The target is a DUF3846 domain-containing protein from Microbacteriaceae.

Target sequence: MVTGIVIPHDSDMPVYEQQFAELTDYQEAVGGYIEPIRLTTAKLTMYANEEGKVHRLPRNRRATALWWLLDPIERALEELVGNVVVIGAPHGTFTSASVPDDLHHLLLGAARFRVEIETVAHPDWRRTEVEFDNYFDAALHALLYADADDAVIDVRVVEQ

Starting binder sequence: SITLRELARQLLEKYAGDDDKSELKDILKFILIVIDKMTEEEKKQIKKYLQQGDEEGQEKIKEIIKRFRERMR

A model of the two together, with the target as the first chain:
Amino acid sequence: MVTGIVIPHDSDMPVYEQQFAELTDYQEAVGGYIEPIRLTTAKLTMYANEEGKVHRLPRNRRATALWWLLDPIERALEELVGNVVVIGAPHGTFTSASVPDDLHHLLLGAARFRVEIETVAHPDWRRTEVEFDNYFDAALHALLYADADDAVIDVRVVEQ
Amino acid sequence: SITLRELARQLLEKYAGDDDKSELKDILKFILIVIDKMTEEEKKQIKKYLQQGDEEGQEKIKEIIKRFRERMR
Repeated sequence: MVTGIVIPHDSDMPVYEQQFAELTDYQEAVGGYIEPIRLTTAKLTMYANEEGKVHRLPRNRRATALWWLLDPIERALEELVGNVVVIGAPHGTFTSASVPDDLHHLLLGAARFRVEIETVAHPDWRRTEVEFDNYFDAALHALLYADADDAVIDVRVVEQ
Repeated sequence: SITLRELARQLLEKYAGDDDKSELKDILKFILIVIDKMTEEEKKQIKKYLQQGDEEGQEKIKEIIKRFRERMR
């Protein structure tokens, strides 16, 4: 039994926790056969529909923002489509892992968020002034901030 | 001699506000984010092509980054 977070493609639907006991649980959540996306540095696995782009499933802006924010190696290269499941990275040979407690809290438990930046002039994380009450609004703001400001090297979202 | 990290920071500062250098600035930011995961050979080649300073060098850097991403998967 693995605890994961489902990110529906429809932004009007909240992200939610789900228990996953077997392969069909993942397949039902994404609406088809699963494709793994490994976020090696963040120690996460995302599952998406492996035929999602062939079937032109809707873009998942929240899952894509999370992916780009947590995996800078893959940032801005590709978008996720359809519903997405997030769990931990596998530990050892045989078992999927539950989503880490800190990400679980950040996505489902936290109420207030702030963007932090690293700049060319200041190689430590600096807090920005704007607060958010939604993780994904903060994540999208952070990515836009990094894209728009030449002095910003990297961005992250933290709980206020 | 200048390190890749120092060169990338200097070029970002040099091209601050230059919209014609948008792609190069994105490449430099990516390099700085992932530099500690790059091999010495990758860093050496990227530095060489940054110092070359032309479109051909930039295309070579993009090829190195593509292979880096494939290696990191």

All structures and binding effects described here are computed predictions, not experimental measurements.

## Design 1: position 29

Substituting K to Y at position 29 of the binder is predicted to severely compromise affinity. In the starting design, K29 reaches from helix 2 to hydrogen bond with the backbone of target D149 and V152, and lies against D150 and I153. The variant cannot be placed reliably on the target, so its contacts are unknown. Probably a rigid ring cannot replace a flexible amine among those carbonyls. The starting sequence remains the working design.

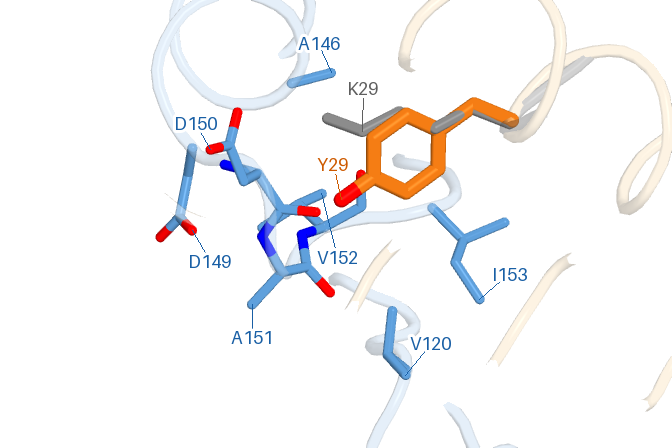
K to Y at position 29, overlaid on the earlier pose, with the old side chain gray, the new one orange and target residues, including D149, D150 and V152, blue. Throughout, dashed lines are the polar contacts of just the one model drawn; the text counts only contacts that most of the models share.

## Design 2: position 37

In simulations of the complex, the variant with K to Y at position 37 is predicted to bind more favorably than the working design. Both side chains rest against target T41, while binder R69 loses its contact with target L77. No new partner explains the gain, though the ring may offer threonine a better packing surface. Y37 is carried forward.

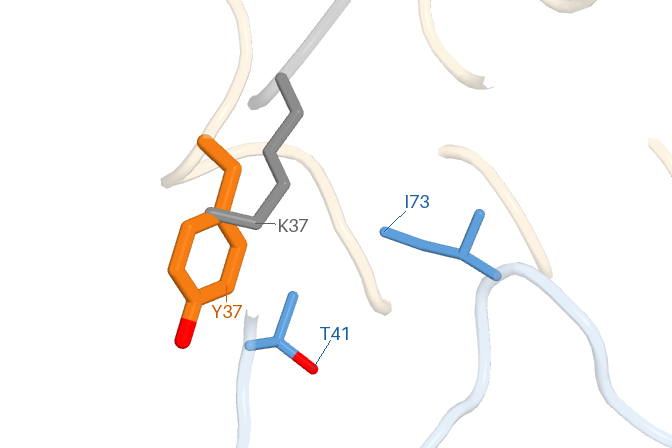
K to Y at position 37, near target T41 and I73.

## Design 3: position 72

With M to Q at position 72, predicted affinity falls sharply relative to the working design. Either residue, on helix 4, touches target I73 and makes a backbone hydrogen bond to target T40; elsewhere, binder R9 slips off target P123. With the local contacts preserved, the likely cost is a polar amide against the nonpolar I73. M72 stays.

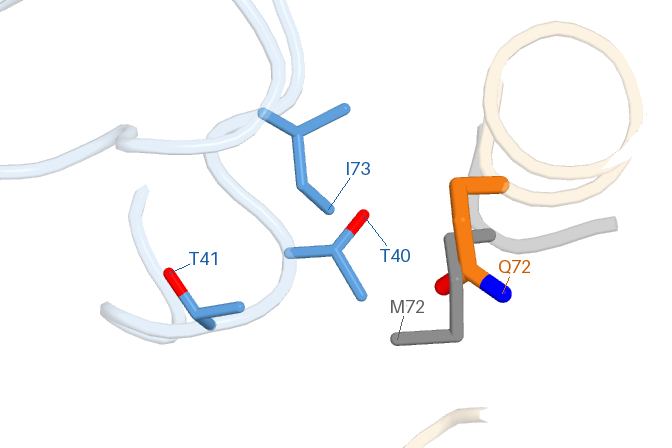
M to Q at position 72, beside target T40, T41 and I73.

## Design 4: positions 15 and 30

Together, Y to R at position 15 and F to L at position 30 are predicted to weaken binding. Residue 15 only grazes target D150 in either form, and residue 30 shifts from target I73 to P72. Binder V34 and M72 gain packing against target I73 and T40, respectively, but binder G17 loses its hydrogen bond to target D150, and K29 its contact with target I153. Neither substitution can be blamed alone, and neither is kept.

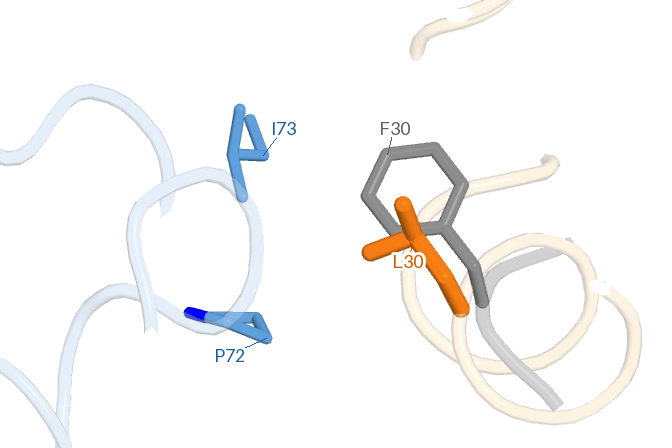
F to L at position 30, with target P72 and I73.

## Design 5: position 16

The variant with A to L at position 16 is predicted to bind more favorably than the working design. Alanine in this binder loop hardly reaches target D150, whereas leucine settles against both D150 and A151. The added nonpolar contact plausibly accounts for the gain, even though binder K29 leaves target I153. L16 joins the working design.

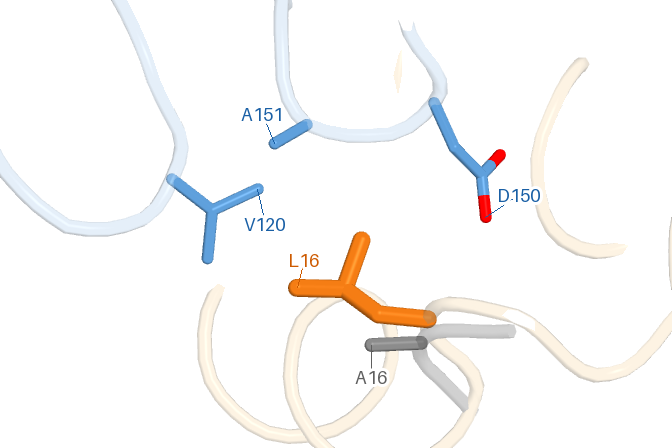
A to L at position 16, near target V120, D150 and A151.

## Design 6: position 12

For L to S at position 12, predicted affinity falls. Leucine on helix 1 spans target V120 and I153, while serine reaches only V120. Binder K29 also trades a hydrogen bond to the backbone of target D150 for simple packing. A small polar residue probably covers this hydrophobic patch poorly, and L12 is retained.

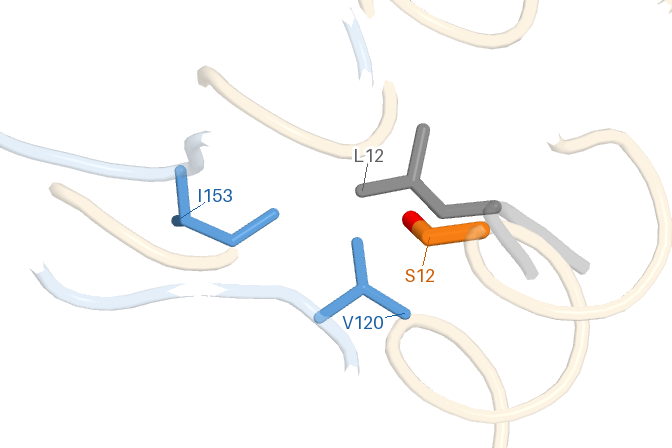
L to S at position 12, with target V120 and I153.

## Design 7: position 30

The F to M substitution at position 30 is predicted to spare affinity. Methionine gives up the ring's contact with target I73 and only brushes P72. However, binder V34 now meets I73, which may compensate, and binder K29 regains target I153. The working design keeps F30.

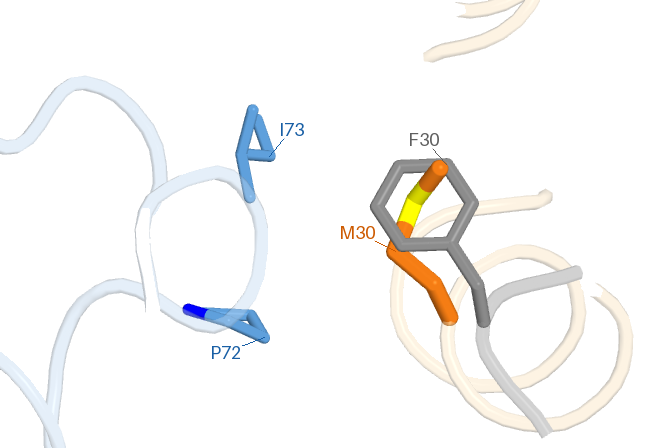
F to M at position 30, beside target P72 and I73.

## Design 8: positions 9 and 73

In the simulated complex, the variant with R to L at position 9 and R to F at position 73 is predicted to bind far less favorably than the working design. Binder R9 forms a salt bridge with target E118 and hydrogen bonds to the backbone of T119 and V120; leucine preserves only its packing against P123. At the binder's C terminus, phenylalanine replaces a salt bridge to target E74 with contact to target I73. Binder I33 also loses target I153. The missing polar interactions are the likely cause, though the two substitutions cannot be separated. Both arginines stay.

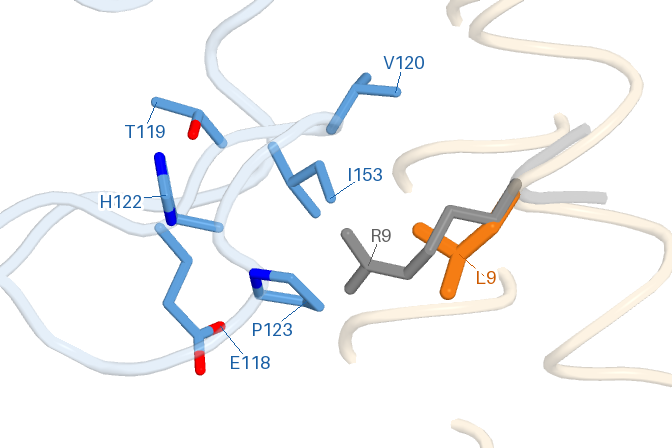
R to L at position 9, near target E118, T119, V120 and P123.

## Design 9: position 16

With L to I at position 16, predicted affinity stays level. Isoleucine covers target D150 and A151 as leucine does, and binder K29 adds packing against D150. The site seems to accept either branching pattern at this size. L16 remains.

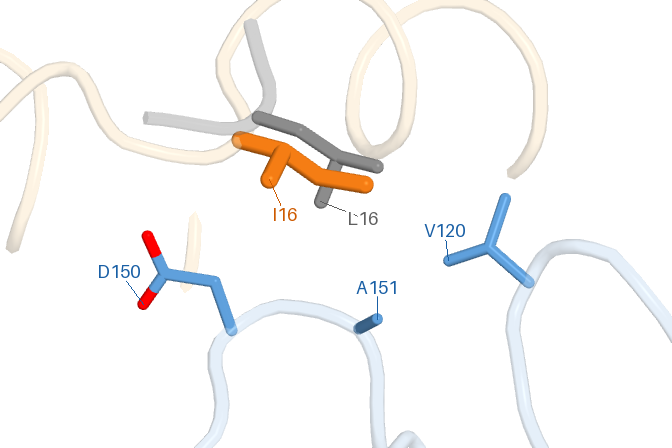
L to I at position 16, with target V120, D150 and A151.

## Design 10: position 13

Substituting E to R at position 13 is expected to leave affinity about the same. Both residues lean on target V120, and binder K29 picks up target I153. Tolerance of a charge reversal suggests that this contact depends little on charge. The substitution is not adopted.

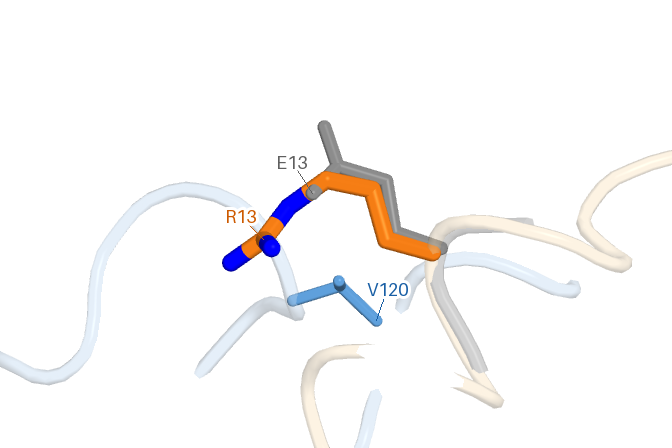
E to R at position 13, next to target V120.

## Design 11: position 35

In simulations, the variant with I to V at position 35 is predicted to bind about as favorably as the working design. Neither residue makes lasting contact with the target. Elsewhere, binder K29 and R69 gain packing against target D150 and L77, while binder R9 and L12 lose target P123 and I153. Individual packing contacts can evidently shift with little net effect. I35 is kept.

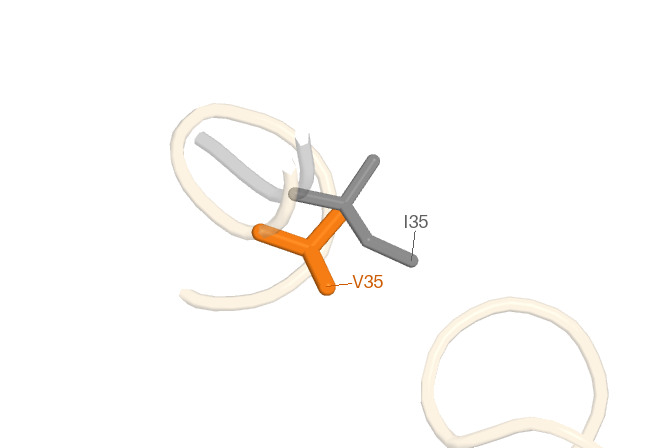
I to V at position 35, with no target residue close enough to show.

## Design 12: positions 17 and 25

For G to R at position 17 combined with K to H at position 25, predicted affinity drops steeply. The working design holds target D150 through both a hydrogen bond from the G17 backbone and a salt bridge from K25. Both disappear: R17 makes no persistent target contact, and H25 merely rests against D150. Binder L12 also loses target I153. Glycine may permit a loop shape that arginine disfavors, and histidine is mostly uncharged, so either could contribute. The pair is discarded.

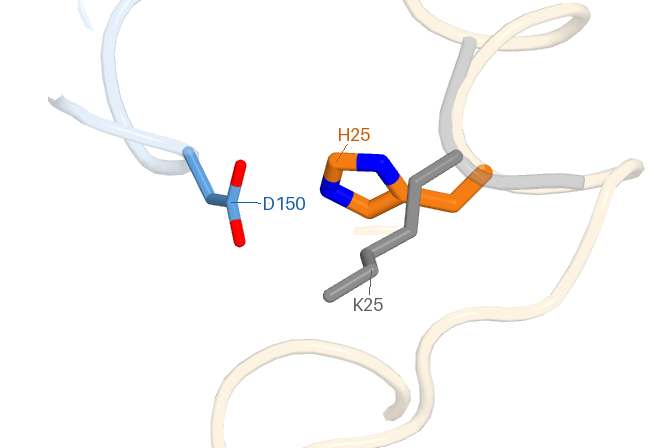
K to H at position 25, beside target D150.

## Design 13: positions 13 and 33

The combination of E to D at position 13 and I to R at position 33 is predicted to boost affinity. D13 keeps the contact with target V120, against which binder R9 now packs too. R33 preserves isoleucine's contacts with target P72, I153 and D154 and adds a hydrogen bond to the I153 backbone, despite lying near the positive charge of target R75. That bond is an attractive explanation, but neither substitution is tested alone. Both enter the working design.

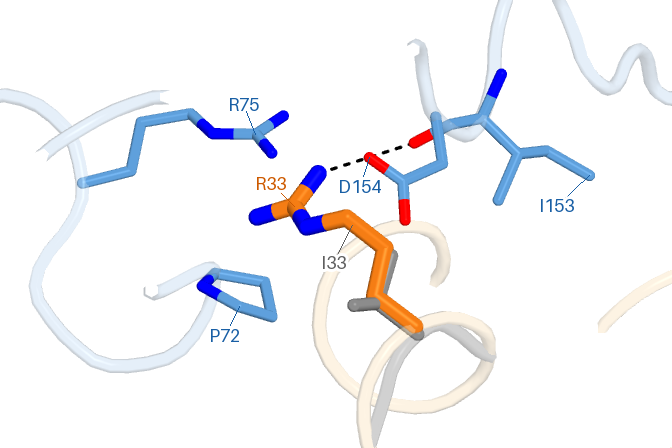
I to R at position 33, among target P72, R75, I153 and D154.

## Design 14: positions 25 and 43

The variant with K to I at position 25 and K to Q at position 43 is expected to bind less favorably than the working design. I25 still touches target D150 but cannot form the salt bridge. Binder K29 takes up a bridge to D150, yet the hydrogen bonds from binder G17 to D150 and from binder R33 to target I153 are lost. Residue 43, on helix 3, has no stable target contact in either form, making position 25 the likelier cause. Neither substitution is kept.

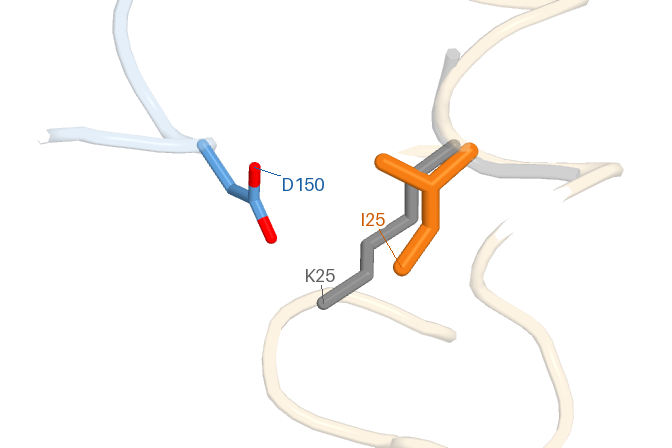
K to I at position 25, next to target D150.

## Design 15: position 33

With R to A at position 33, predicted affinity falls by a wide margin. Alanine retains only target P72, giving up the packing against I153 and D154 and the backbone hydrogen bond. Binder R9 and L12 also lose packing against target V120 and I153, respectively. This position appears to need a side chain long enough to reach the target's strand, and R33 stays.

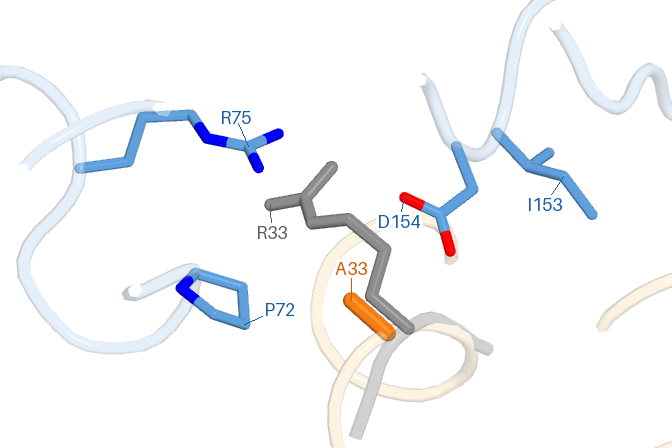
R to A at position 33, with target P72, R75, I153 and D154.

## Design 16: position 34

The V to L substitution at position 34 is predicted to leave affinity essentially unchanged. Leucine extends the contact from target P72 to I73, but binder R33 loses P72, binder F68 loses I73, and binder R9 no longer packs against target V120. The extra bulk seems only to redistribute packing. V34 is retained.

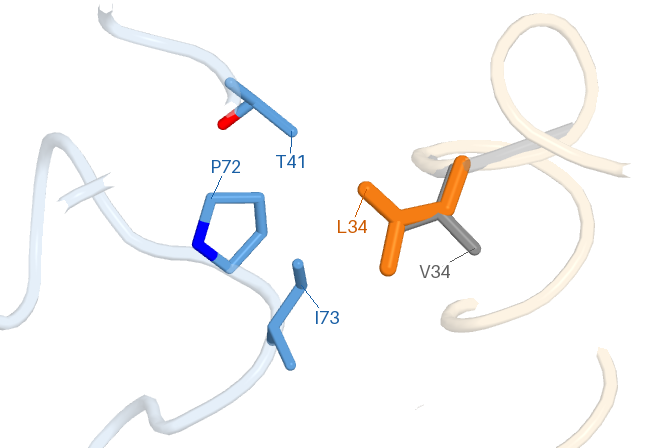
V to L at position 34, near target T41, P72 and I73.

## Design 17: positions 33 and 69

In the simulated complex, the variant with R to E at position 33 and R to N at position 69 is predicted to bind far less favorably than the working design. E33 gains a salt bridge to target R75, but loses both packing and hydrogen bonding with I153 and sits near the like charge of D154. N69 still touches target I73 without bonding to its backbone. Binder F30 gains target P72, while binder R9 loses packing against target V120. The new bridge apparently cannot offset the losses, which may stem from either substitution. Neither is adopted.

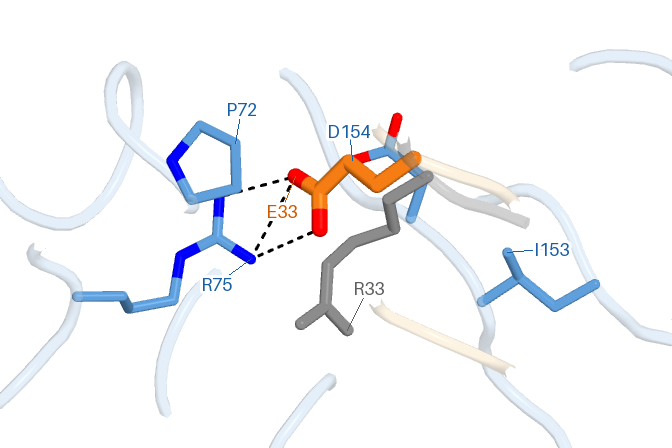
R to E at position 33, among target P72, R75, I153 and D154.

## The resulting binder

Design 13 is the best overall, with a confidently modelled interface and predicted binding far more favorable than at the start. It carries E to D at position 13, A to L at position 16, I to R at position 33 and K to Y at position 37.

Final binder sequence: SITLRELARQLLDKYLGDDDKSELKDILKFILRVIDYMTEEEKKQIKKYLQQGDEEGQEKIKEIIKRFRERMR

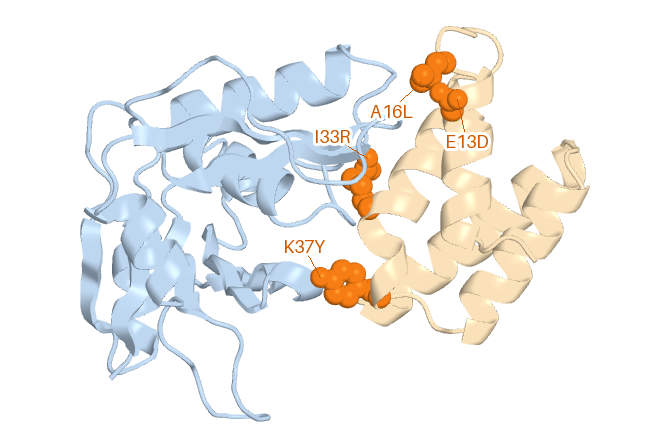
The final complex, with the target pale blue, the binder pale orange and the side chains that differ from the start as orange spheres.

## What this target wants

The predictions favor long, basic binder side chains that reach the target's carboxylates and backbone carbonyls. R9 engages target E118 to V120, K25 pairs with target D150 alongside the G17 backbone, and K29 bonds to the backbone of target D149, D150 and V152. R33 reaches target I153, while R69 and R73 hold target I73 and E74. Of these positions, only 29 and 33 are tested singly.

Around those polar contacts, the models favor nonpolar or aromatic binder residues: leucine at 12 against target V120 and I153, leucine or isoleucine at 16 over target D150 and A151, tyrosine at 37 on target T41, and methionine at 72 on target I73. Positions 30, 34 and 35 tolerate the single hydrophobic swaps tried, and position 13 accepts either charge.

The predictions argue against small side chains at 12, 16 or 33, a polar amide at 72, a bulky ring at 29, and giving up the binder's salt bridges and backbone hydrogen bonds for packing alone.